# Reading a nanobody interface on a 2'-5' RNA ligase family protein

The starting design is a 126-residue nanobody, modelled against a 2'-5' RNA ligase family protein from Pseudomonadota. Every structure and outcome here is a computer prediction, with no experimental check.

Target: MSGQMSLDGFADAVPTDRLFFAVFPDTEASAAIAYPAEEVGRQHGLRGTPLRRDRPHITLHHLGDYAGLPAAVVEQAQRAATKMMAAPFEVRFDRVKSFGGHAQKKPCVLVGAAGDTPLQRLRRQLGECLIHAGLRQRVTRDFTAHVTLRYERVALPEQAVATIMWTVREFALVHSLLGQTRHERLRTRTLAD

Starting nanobody: QVQLVESGGGLVQAGGSLRLSCAASGNIDGLNSMGWYRQTPGSQRELVATILMATGRGAGNTNYVDSVKGRFTISGDNAKNTVYLQMSSLKPEDTAVYYCNLEEYFRDPPGELEYWGQGTQVTVSS

Predicted structure:
């Protein structure tokens, strides 16, 4: 049996394309995010691999993993992005914790305040725009804003870290090319005062 | 923890062949990508070839930089978590340190984790 048939981007094929909306920290915040990852690792004697600094982000909506990028989903997502109306806002992240999930590689994440933050509102508005664009089945209700710092076998207790802040001035529709270690920003929306 | 060990580098004359291998040890499950990047002094690390691998499936989608297409072939052995780069028709400009790379993809929540080997030298003499 040839593995080539299962890789042509249809049913049963291995995913090659990931599509998601995200916010990216600015240059200074990205550099600052590396410090909690290193410090928590040092304090707890952790031996897992930290994420590379040039990839920190907050995922707003994960639209899916596909065997071939579906043009209709991309067009619908881009339309949703054009309908967004929001002003820039500050985000604040001041604690680290572990998420559950993969038994051997638990995400250690940077998180901030729970509740109705401006980032929560941006994410909710985007979900509504996605629904109007025809992507209701890709929108989830639950959202914990976070930046993934590293993966570890052992879960860490929630703990405070030095506050990391920046102003969110844009969000992006991102296409990740799995197996090519490459992200493309298909659309960037600048938030306006 | 995942560790990557490259082997198969060395000195070869132009037009010759080498086969690199990279074995991954540790806990790897699900969808991942393995392959090679190369670097010469003073330059950024350049993608050479990658292959998507999935536990319990055959060879996955491959990707090559244009300068090696038709000369290099990447293949994987899922049972051993090992990938091979068959390099043929080698040119002096292929001289570089070749680094094994593995990228693990997670579905719930979505995410990725990257690992690098220590590198193996390939030198192509004219």
């Amino acid at each position: 049996m040839s593995g080539q048939m299962s890789l042509d981007g249809f049913a049963d094929a291995v995913p090659t394309d990931r599509l998601f909306f995200a916010v990216f920290p600015d240059t200074e915040a990205s550099a600052a995010i590396a410090y909690p990852a290193e410090e928590v690792g040092r304090q707890h004697g952790l031996r897992g691999t930290p994420l590379r600094r040039d990839r920190p982000h907050i995922t707003l909506h994960h639209l899916g993993d596909y065997a071939g990028l579906p043009a209709a989903v991309v067009e619908q997502a881009q339309r949703a992005a054009t309908k967004m109306m929001a002003a820039p806002f500050e985000v604040r992240f001041d604690r680290v914790k572990s998420f559950g999930g993969h038994a051997q590689k638990k995400p250690c994440v940077l998180v901030g305040a729970a509740g109705d933050t401006p980032l929560q509102r941006l994410r909710r508005q985007l979900g509504e725009c996605l629904i109007h664009a025809g992507l209701r089945q890709r929108v989830t209700r639950d959202f914990t804003a976070h930046v993934t710092l590293r993966y570890e076998r052992v879960a860490l207790p929630e703990q405070a870290v030095a506050t990391i802040m920046w102003t969110v001035r844009e969000f992006a529709l991102v296409h990740s090319l799995l197996g090519q270690t490459r992200h493309e920003r298909l659309r960037t929306r600048t938030l306006a005062d | 923890q995942v560790q990557l060990v490259e082997s198969g580098g060395g000195l070869v004359q132009a037009g010759g062949s080498l086969r690199l291998s990279c074995a991954a040890s540790g806990n790897i499950d699900g969808l991942n990508s393995m392959g090679w990047y190369r670097q010469t002094p003073g330059s950024q690390r350049e993608l050479v070839a990658t292959i998507l691998m999935a536990t319990g499936r055959g060879a996955g989608n491959t990707n090559y930089v244009d300068s090696v297409k038709g000369r290099f072939t990447i293949s994987g052995d899922n049972a051993k978590n090992t990938v091979y780069l068959q390099m043929s028709s080698l040119k002096p400009e292929d001289t570089a340190v070749y680094y094994c790379n593995l990228e693990e993809y997670f579905r719930d929540p979505p995410g990725e984790l990257e690992y690098w080997g220590q590198g193996t030298q390939v030198t192509v003499s004219s």

Residues are numbered sequentially along each chain, not by an antibody scheme.

The nanobody's CDR3 reaches across the target's R18, H62, K105 and Y151, and its glutamates form salt bridges with the target's R52, R55 and K105. CDR2 and the nearby framework lie along the target's V14 and T16 and its L178 to T181 loop. CDR1 meets the target at P15 and K105.

Each variant is built on, and compared with, the baseline: the best design up to that point.

## The ends of CDR3 and the CDR1 edge

The first variant, E114I, ranks better and becomes the baseline. The binder's E114 forms a salt bridge with the target's R52, whereas isoleucine simply rests against that arginine. Elsewhere, the binder's N63 gains a hydrogen bond to the target's Q180 and its P109 meets the target's P107, while its E112 loses the salt bridge to the target's R55. Arginine has a partly nonpolar stem, so a hydrophobic neighbour may suit it as well as an opposite charge.

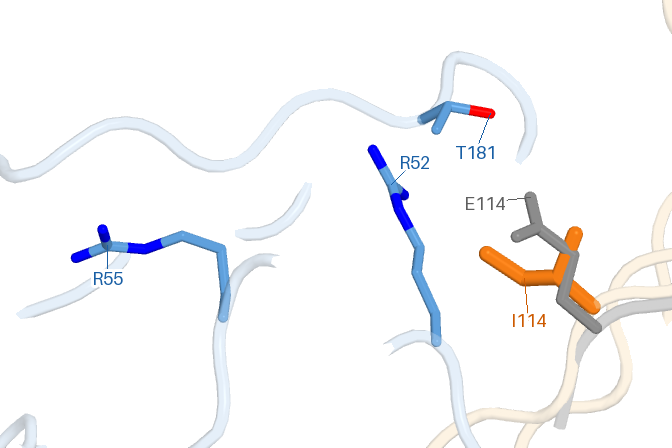
E114I beside the target's R52, R55 and T181, with the old side chain in gray, the new one in orange and target residues in blue. In every panel, a dashed line is a polar contact in that particular model; a bond that most other predictions lack is treated as absent in the text.

Pairing S33R in CDR1 with F106I in CDR3 ranks far worse, and the model cannot place the nanobody reliably. In the baseline, the binder's S33 only grazes the target's G179, while its F106 lies against the target's K105 and Y151 and makes a backbone hydrogen bond to R18. Crowding by the arginine or loss of the flat ring could be responsible.

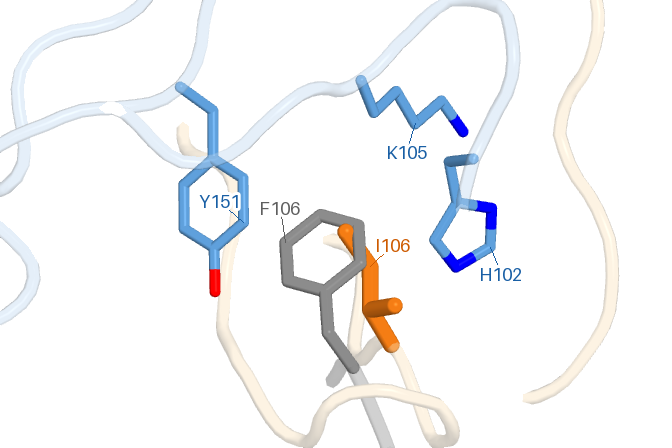
F106I with the target's H102, K105 and Y151.

L31K alone ranks far worse, again leaving the binding position uncertain. The binder's L31, in CDR1, sits against the target's P15. Proline offers a nonpolar surface and nothing to balance a charge, which probably makes it a poor partner for lysine.

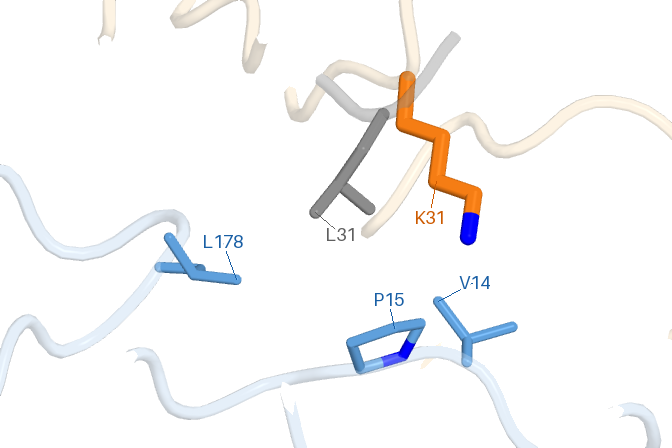
L31K near the target's V14, P15 and L178.

With F106K, the design ranks worse. Lysine keeps the backbone bond to the target's R18 and the contact with Y151, but loses the one with K105, plausibly because both side chains are positive. The binder's I114 picks up the target's R53, but its L52, N61 and N63 each lose an interaction across the interface.

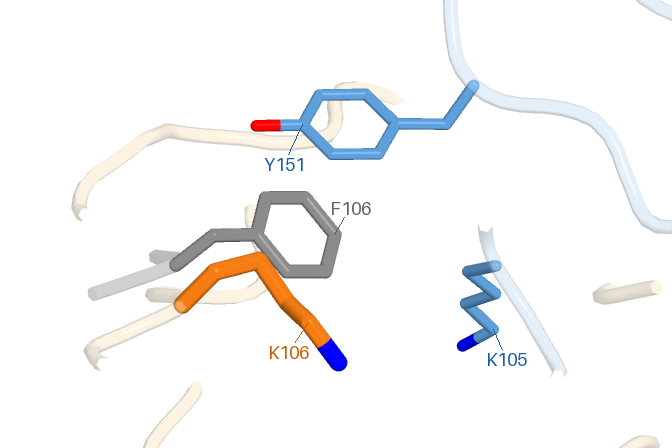
F106K alongside the target's K105 and Y151.

Two CDR1 mutations, N27R and S33Q, together rank worse. The binder's R27 still touches the target's Q104 but lacks asparagine's backbone bond to K105. Its Q33 reaches further than serine, hydrogen bonding to the target's backbone at L178 and G179. The whole nanobody shifts: its L31 gains contacts, its T50 loses the bond to the target's G179, and its L52 leaves the target's T16 and L178. The new interactions seem to displace established ones.

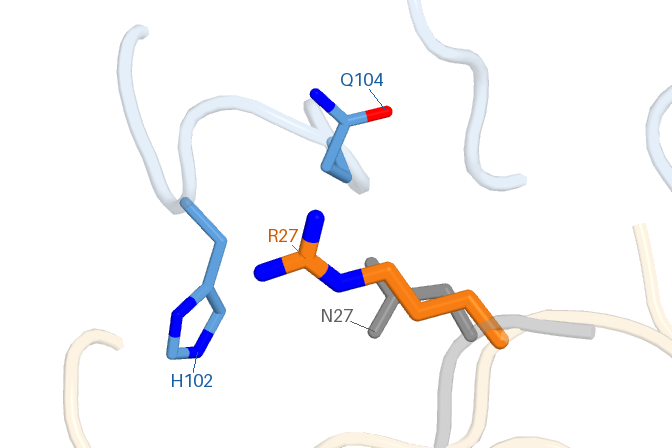
N27R next to the target's H102 and Q104.

## Across the three loops

The combination D29N, F106V, P110L and L113T ranks far worse, with no dependable docking. In the baseline, the binder's D29 hydrogen bonds to the target's H102, its P110 rests on the target's H62, and its L113 touches the target's T49, L51 and Y151. The variant shrinks the hydrophobic side chains at binder positions 106 and 113 and removes a proline that may shape CDR3, so no single cause stands out.

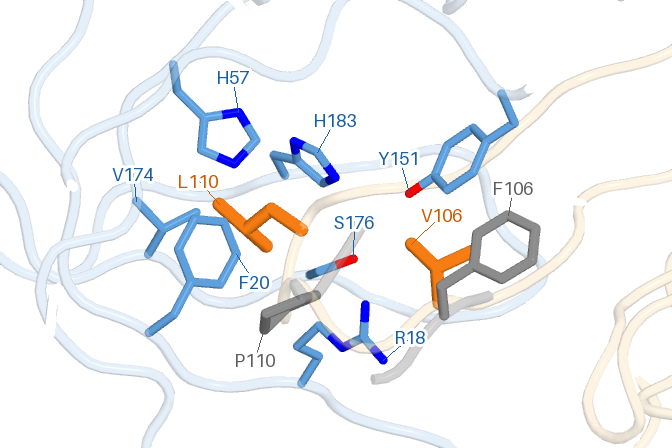
P110L and F106V, overlaid on the earlier design's pose, among the target's R18, F20, H57, Y151 and H183.

N27L, T50P, L52S and I114R also rank far worse as a set, and no convincing complex emerges. The binder's T50 normally hydrogen bonds to the backbone of the target's G179, which proline's side chain cannot do. Serine offers little to the target's T16 and L178, where the binder's L52 sits, and R114 would bring a like charge toward the target's R52. Any of these could contribute, as could leucine beside the target's Q104.

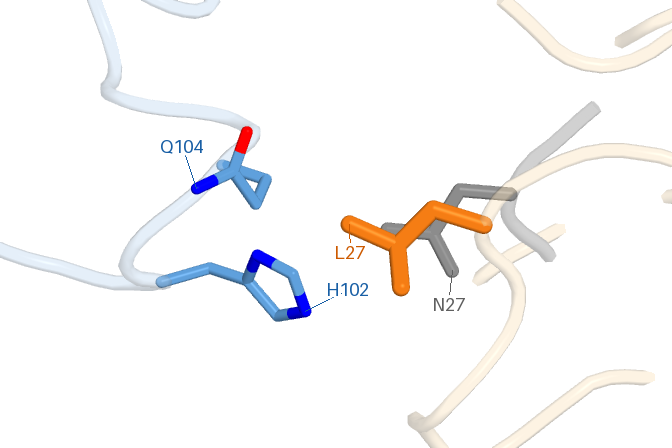
N27L by the target's H102 and Q104.

A variant carrying E103Q and P109V, both in CDR3, ranks far worse. The baseline has the binder's E103 hydrogen bonded to the target's T181 and its P109 against the target's P107, but the variant's placement is too uncertain to read. The mutations look mild, yet one removes a negative charge facing a basic surface and the other loosens the loop's backbone.

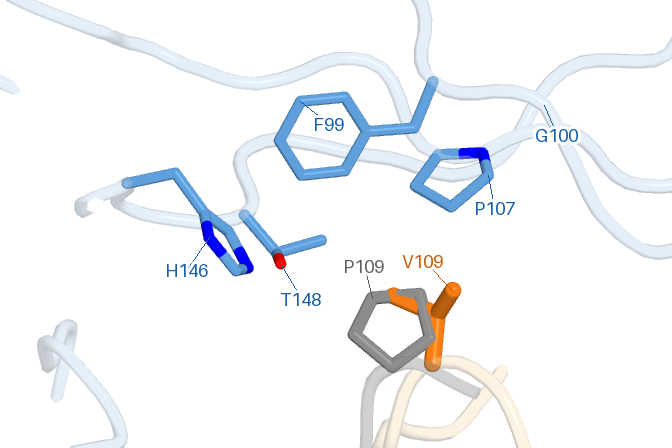
P109V near the target's F99, G100 and P107.

N27Y ranks better and is carried forward. Like asparagine, tyrosine touches the target's Q104 and keeps the backbone bond to K105. The visible gains lie elsewhere: the binder's Y37 bonds to the backbone of the target's Q180, and its E103 and E112 form salt bridges with the target's R55. The ring may help seat CDR1, though its own contacts do not explain the improvement.

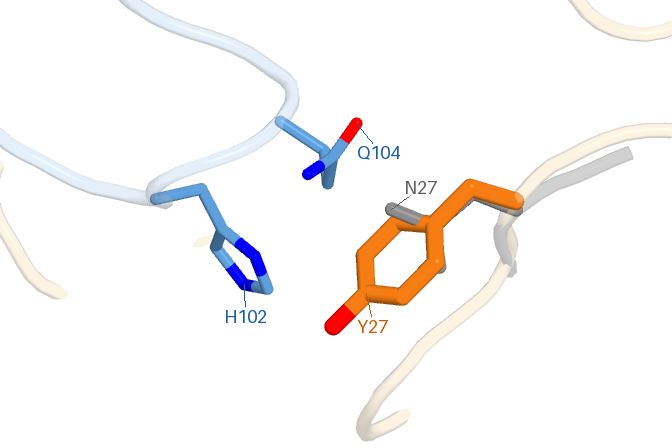
N27Y with the target's H102 and Q104.

Together, S33D, E103T, F106Y and P110L rank far worse, and the model finds no trustworthy fit. The variant adds a charge near the target's G179, removes the glutamate that pairs with the target's R55, and alters the side chains facing its Y151 and H62. With so much changed, it says little about tyrosine at binder position 106 specifically.

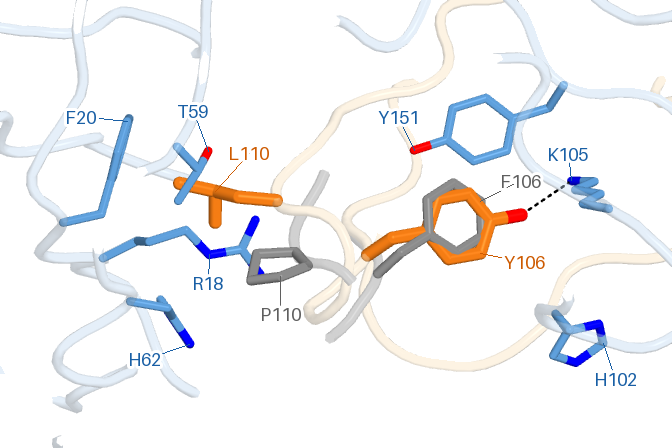
F106Y and P110L among the target's R18, H62, K105 and Y151.

## The rim and the surface around the target's Y151

M53R in CDR2 plus Y115S in CDR3 ranks better, so both join the baseline. The binder's R53 just brushes the target's V14, where methionine has no consistent partner, and its S115 gives up tyrosine's faint contact with the target's K105. The binder's E103 settles against the target's T181, but the salt bridges to R55 disappear. These contacts offer no clear reason for the gain.

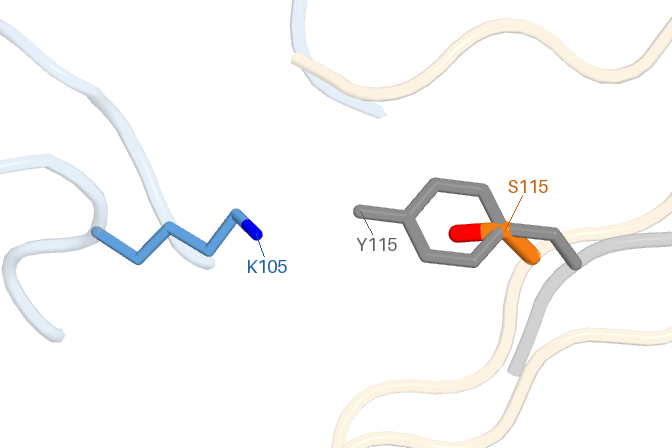
Y115S near the target's K105.

L113E ranks about the same and is not kept. Glutamate preserves leucine's contact with the target's Y151 and adds a salt bridge to K105. However, the binder's Y27 loses its backbone bond to that lysine, its E104 no longer lies against it, and its E112 loses a hydrogen bond to the target's S176. The gains and losses may cancel.

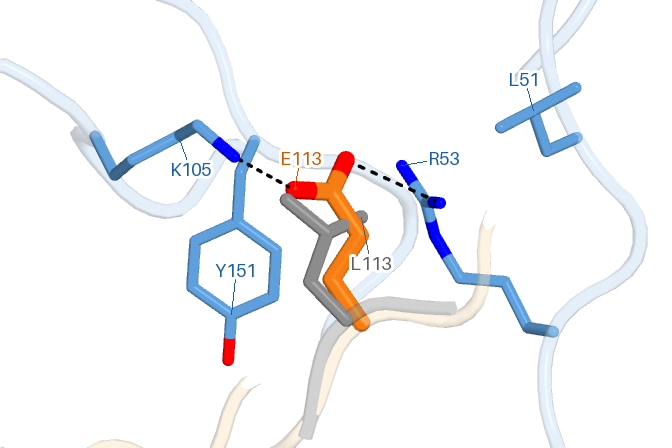
L113E with the target's L51, R53, K105 and Y151.

## The target's L178 to T181 loop and its neighbours

With L31M, E103M, D108E and P110A, the ranking is far worse. The binder's M31 touches the target's V14 as well as P15, its A110 still meets the target's H62, and its E108 drifts from the target's G100 and G101. Its M103 lies along the target's G179 to T181 but lacks glutamate's hydrogen bond to T181, and the binder's Y37 loses its bond to that threonine too. Leaving this hydroxyl without those partners is one plausible cost.

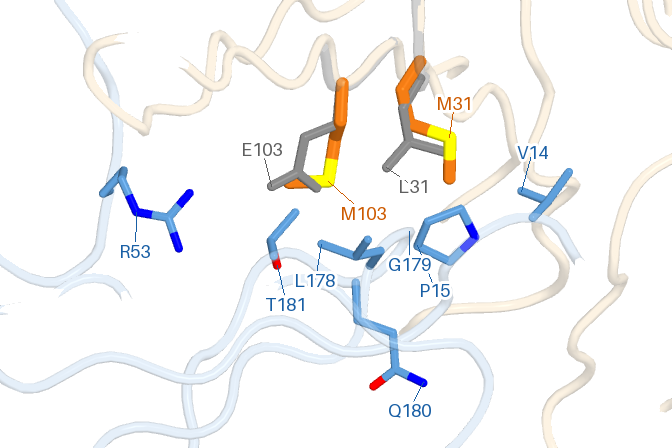
E103M and L31M beside the target's V14, P15 and L178 to T181.

G58R, Y105D, R107K and D108F likewise rank far worse. Binder positions 58, 107 and 108 make only glancing contacts before and after. The clearest change is at the binder's 105, where aspartate still touches the target's L178 but loses tyrosine's hydrogen bond to the G179 backbone. The binder's T50 and L52 also let go of that glycine, and its L31 leaves the target's P15. Aspartate may be too short and too charged here, though it is not tested alone.

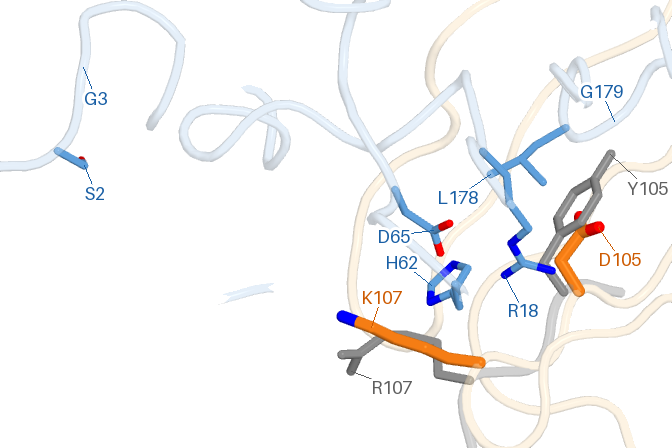
R107K and Y105D with the target's R18, H62, D65, L178 and G179.

The set G30S, L52M, G58P and L113E ranks better and becomes the baseline. The binder's M52 lies on the target's V14 and L178, giving up leucine's contacts with T16 and G179. Its E113 again bridges to the target's K105, while its Y27 and E104 lose interactions with that lysine. The binder's S30 has no regular partner and its P58 only skims the target's V14, but replacing glycines may stiffen the loops. Since L113E alone makes no difference, the gain probably needs at least one of the other mutations.

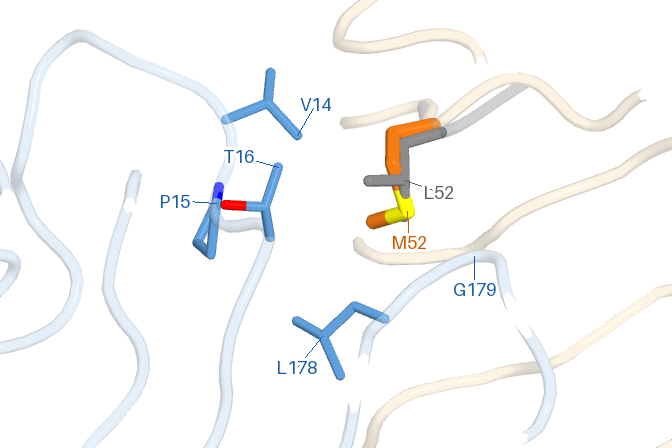
L52M against the target's V14, P15, T16, L178 and G179.

## Either side of the target's K105

P109Y with E113F ranks worse. The binder's Y109 extends proline's contact with the target's P107 to F99 and G100. Its F113 touches the target's L51, R150 and Y151 but cannot form the salt bridge to K105. Broader contact does not help here. Leucine does about as well as glutamate at 113 without that bridge, so ring bulk or the lost proline may matter more than charge.

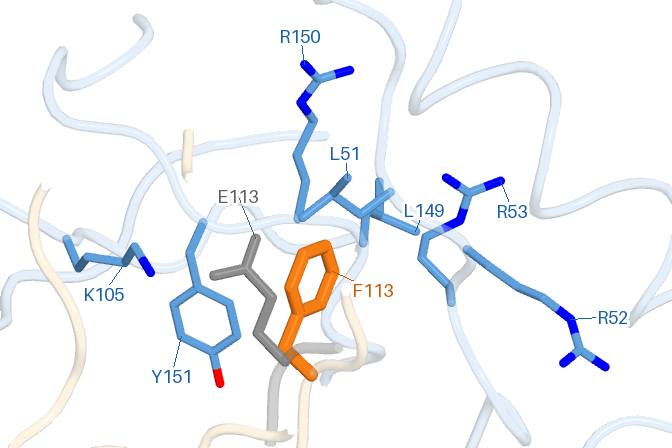
E113F among the target's L51, K105, R150 and Y151.

Y27W with R107K leaves the ranking essentially unchanged, and the baseline stays. Tryptophan keeps tyrosine's contacts with the target's H102, Q104 and K105 and adds a hydrogen bond to H102. Meanwhile, the binder's K107 loses arginine's salt bridge to the target's D65, and its E103 loses some of its hold on the target's T181. The mutations could offset each other, or both could be neutral.

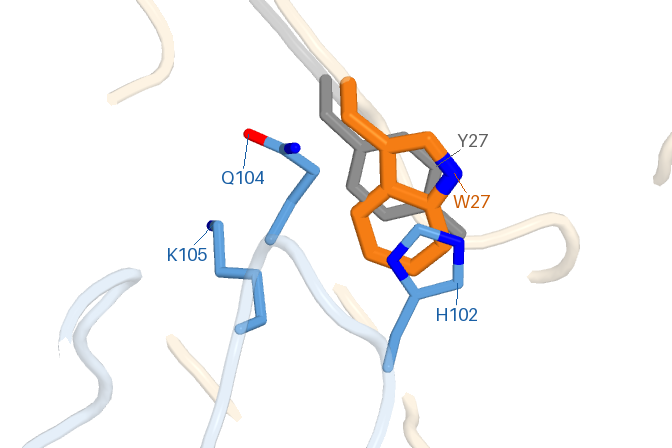
Y27W beside the target's H102, Q104 and K105.

## What this target asks of a binder

The best design carries N27Y, G30S, L52M, M53R, G58P, L113E, E114I and Y115S. It ranks far better than the start, and its interface is predicted with confidence.

Final nanobody: QVQLVESGGGLVQAGGSLRLSCAASGYIDSLNSMGWYRQTPGSQRELVATIMRATGRPAGNTNYVDSVKGRFTISGDNAKNTVYLQMSSLKPEDTAVYYCNLEEYFRDPPGEEISWGQGTQVTVSS

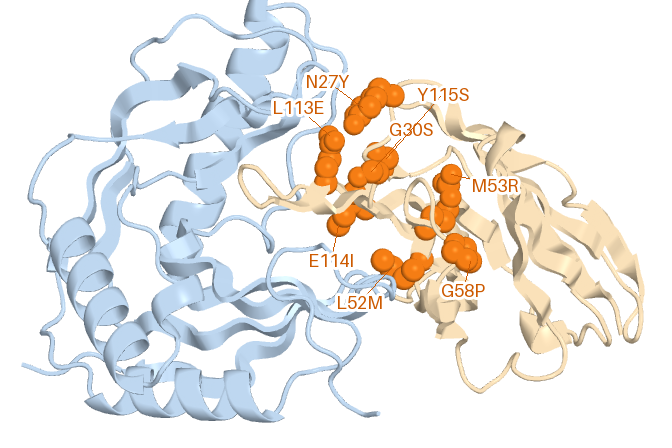
The final complex, with the target in pale blue, the binder in pale orange and side chains that differ from the start as orange spheres.

The predictions favor nonpolar side chains at several binder positions: leucine at 31 against the target's P15, phenylalanine at 106 against its K105 and Y151, and isoleucine at 114, which ends up against its T181. They also favor tyrosine at 27 along the target's H102 to K105 loop, where tryptophan appears tolerated. Leucine or methionine at 52 covers the target's L178, and either leucine or glutamate works at 113.

On evidence from combined mutations, the predictions also favor keeping the binder's Y37, T50, E103 and Y105 as hydrogen bond partners for the target's G179 to T181, a small serine at 33, and the prolines at 109 and 110. In the final model, the binder's E103, E104, E112 and E113 pair with the target's R55 and K105, and its R107 with the target's D65.

The clearest things to avoid are lysine at binder positions 31 and 106. Also avoid judging a mutation by its new contacts alone, since the predicted losses often fall elsewhere in the interface.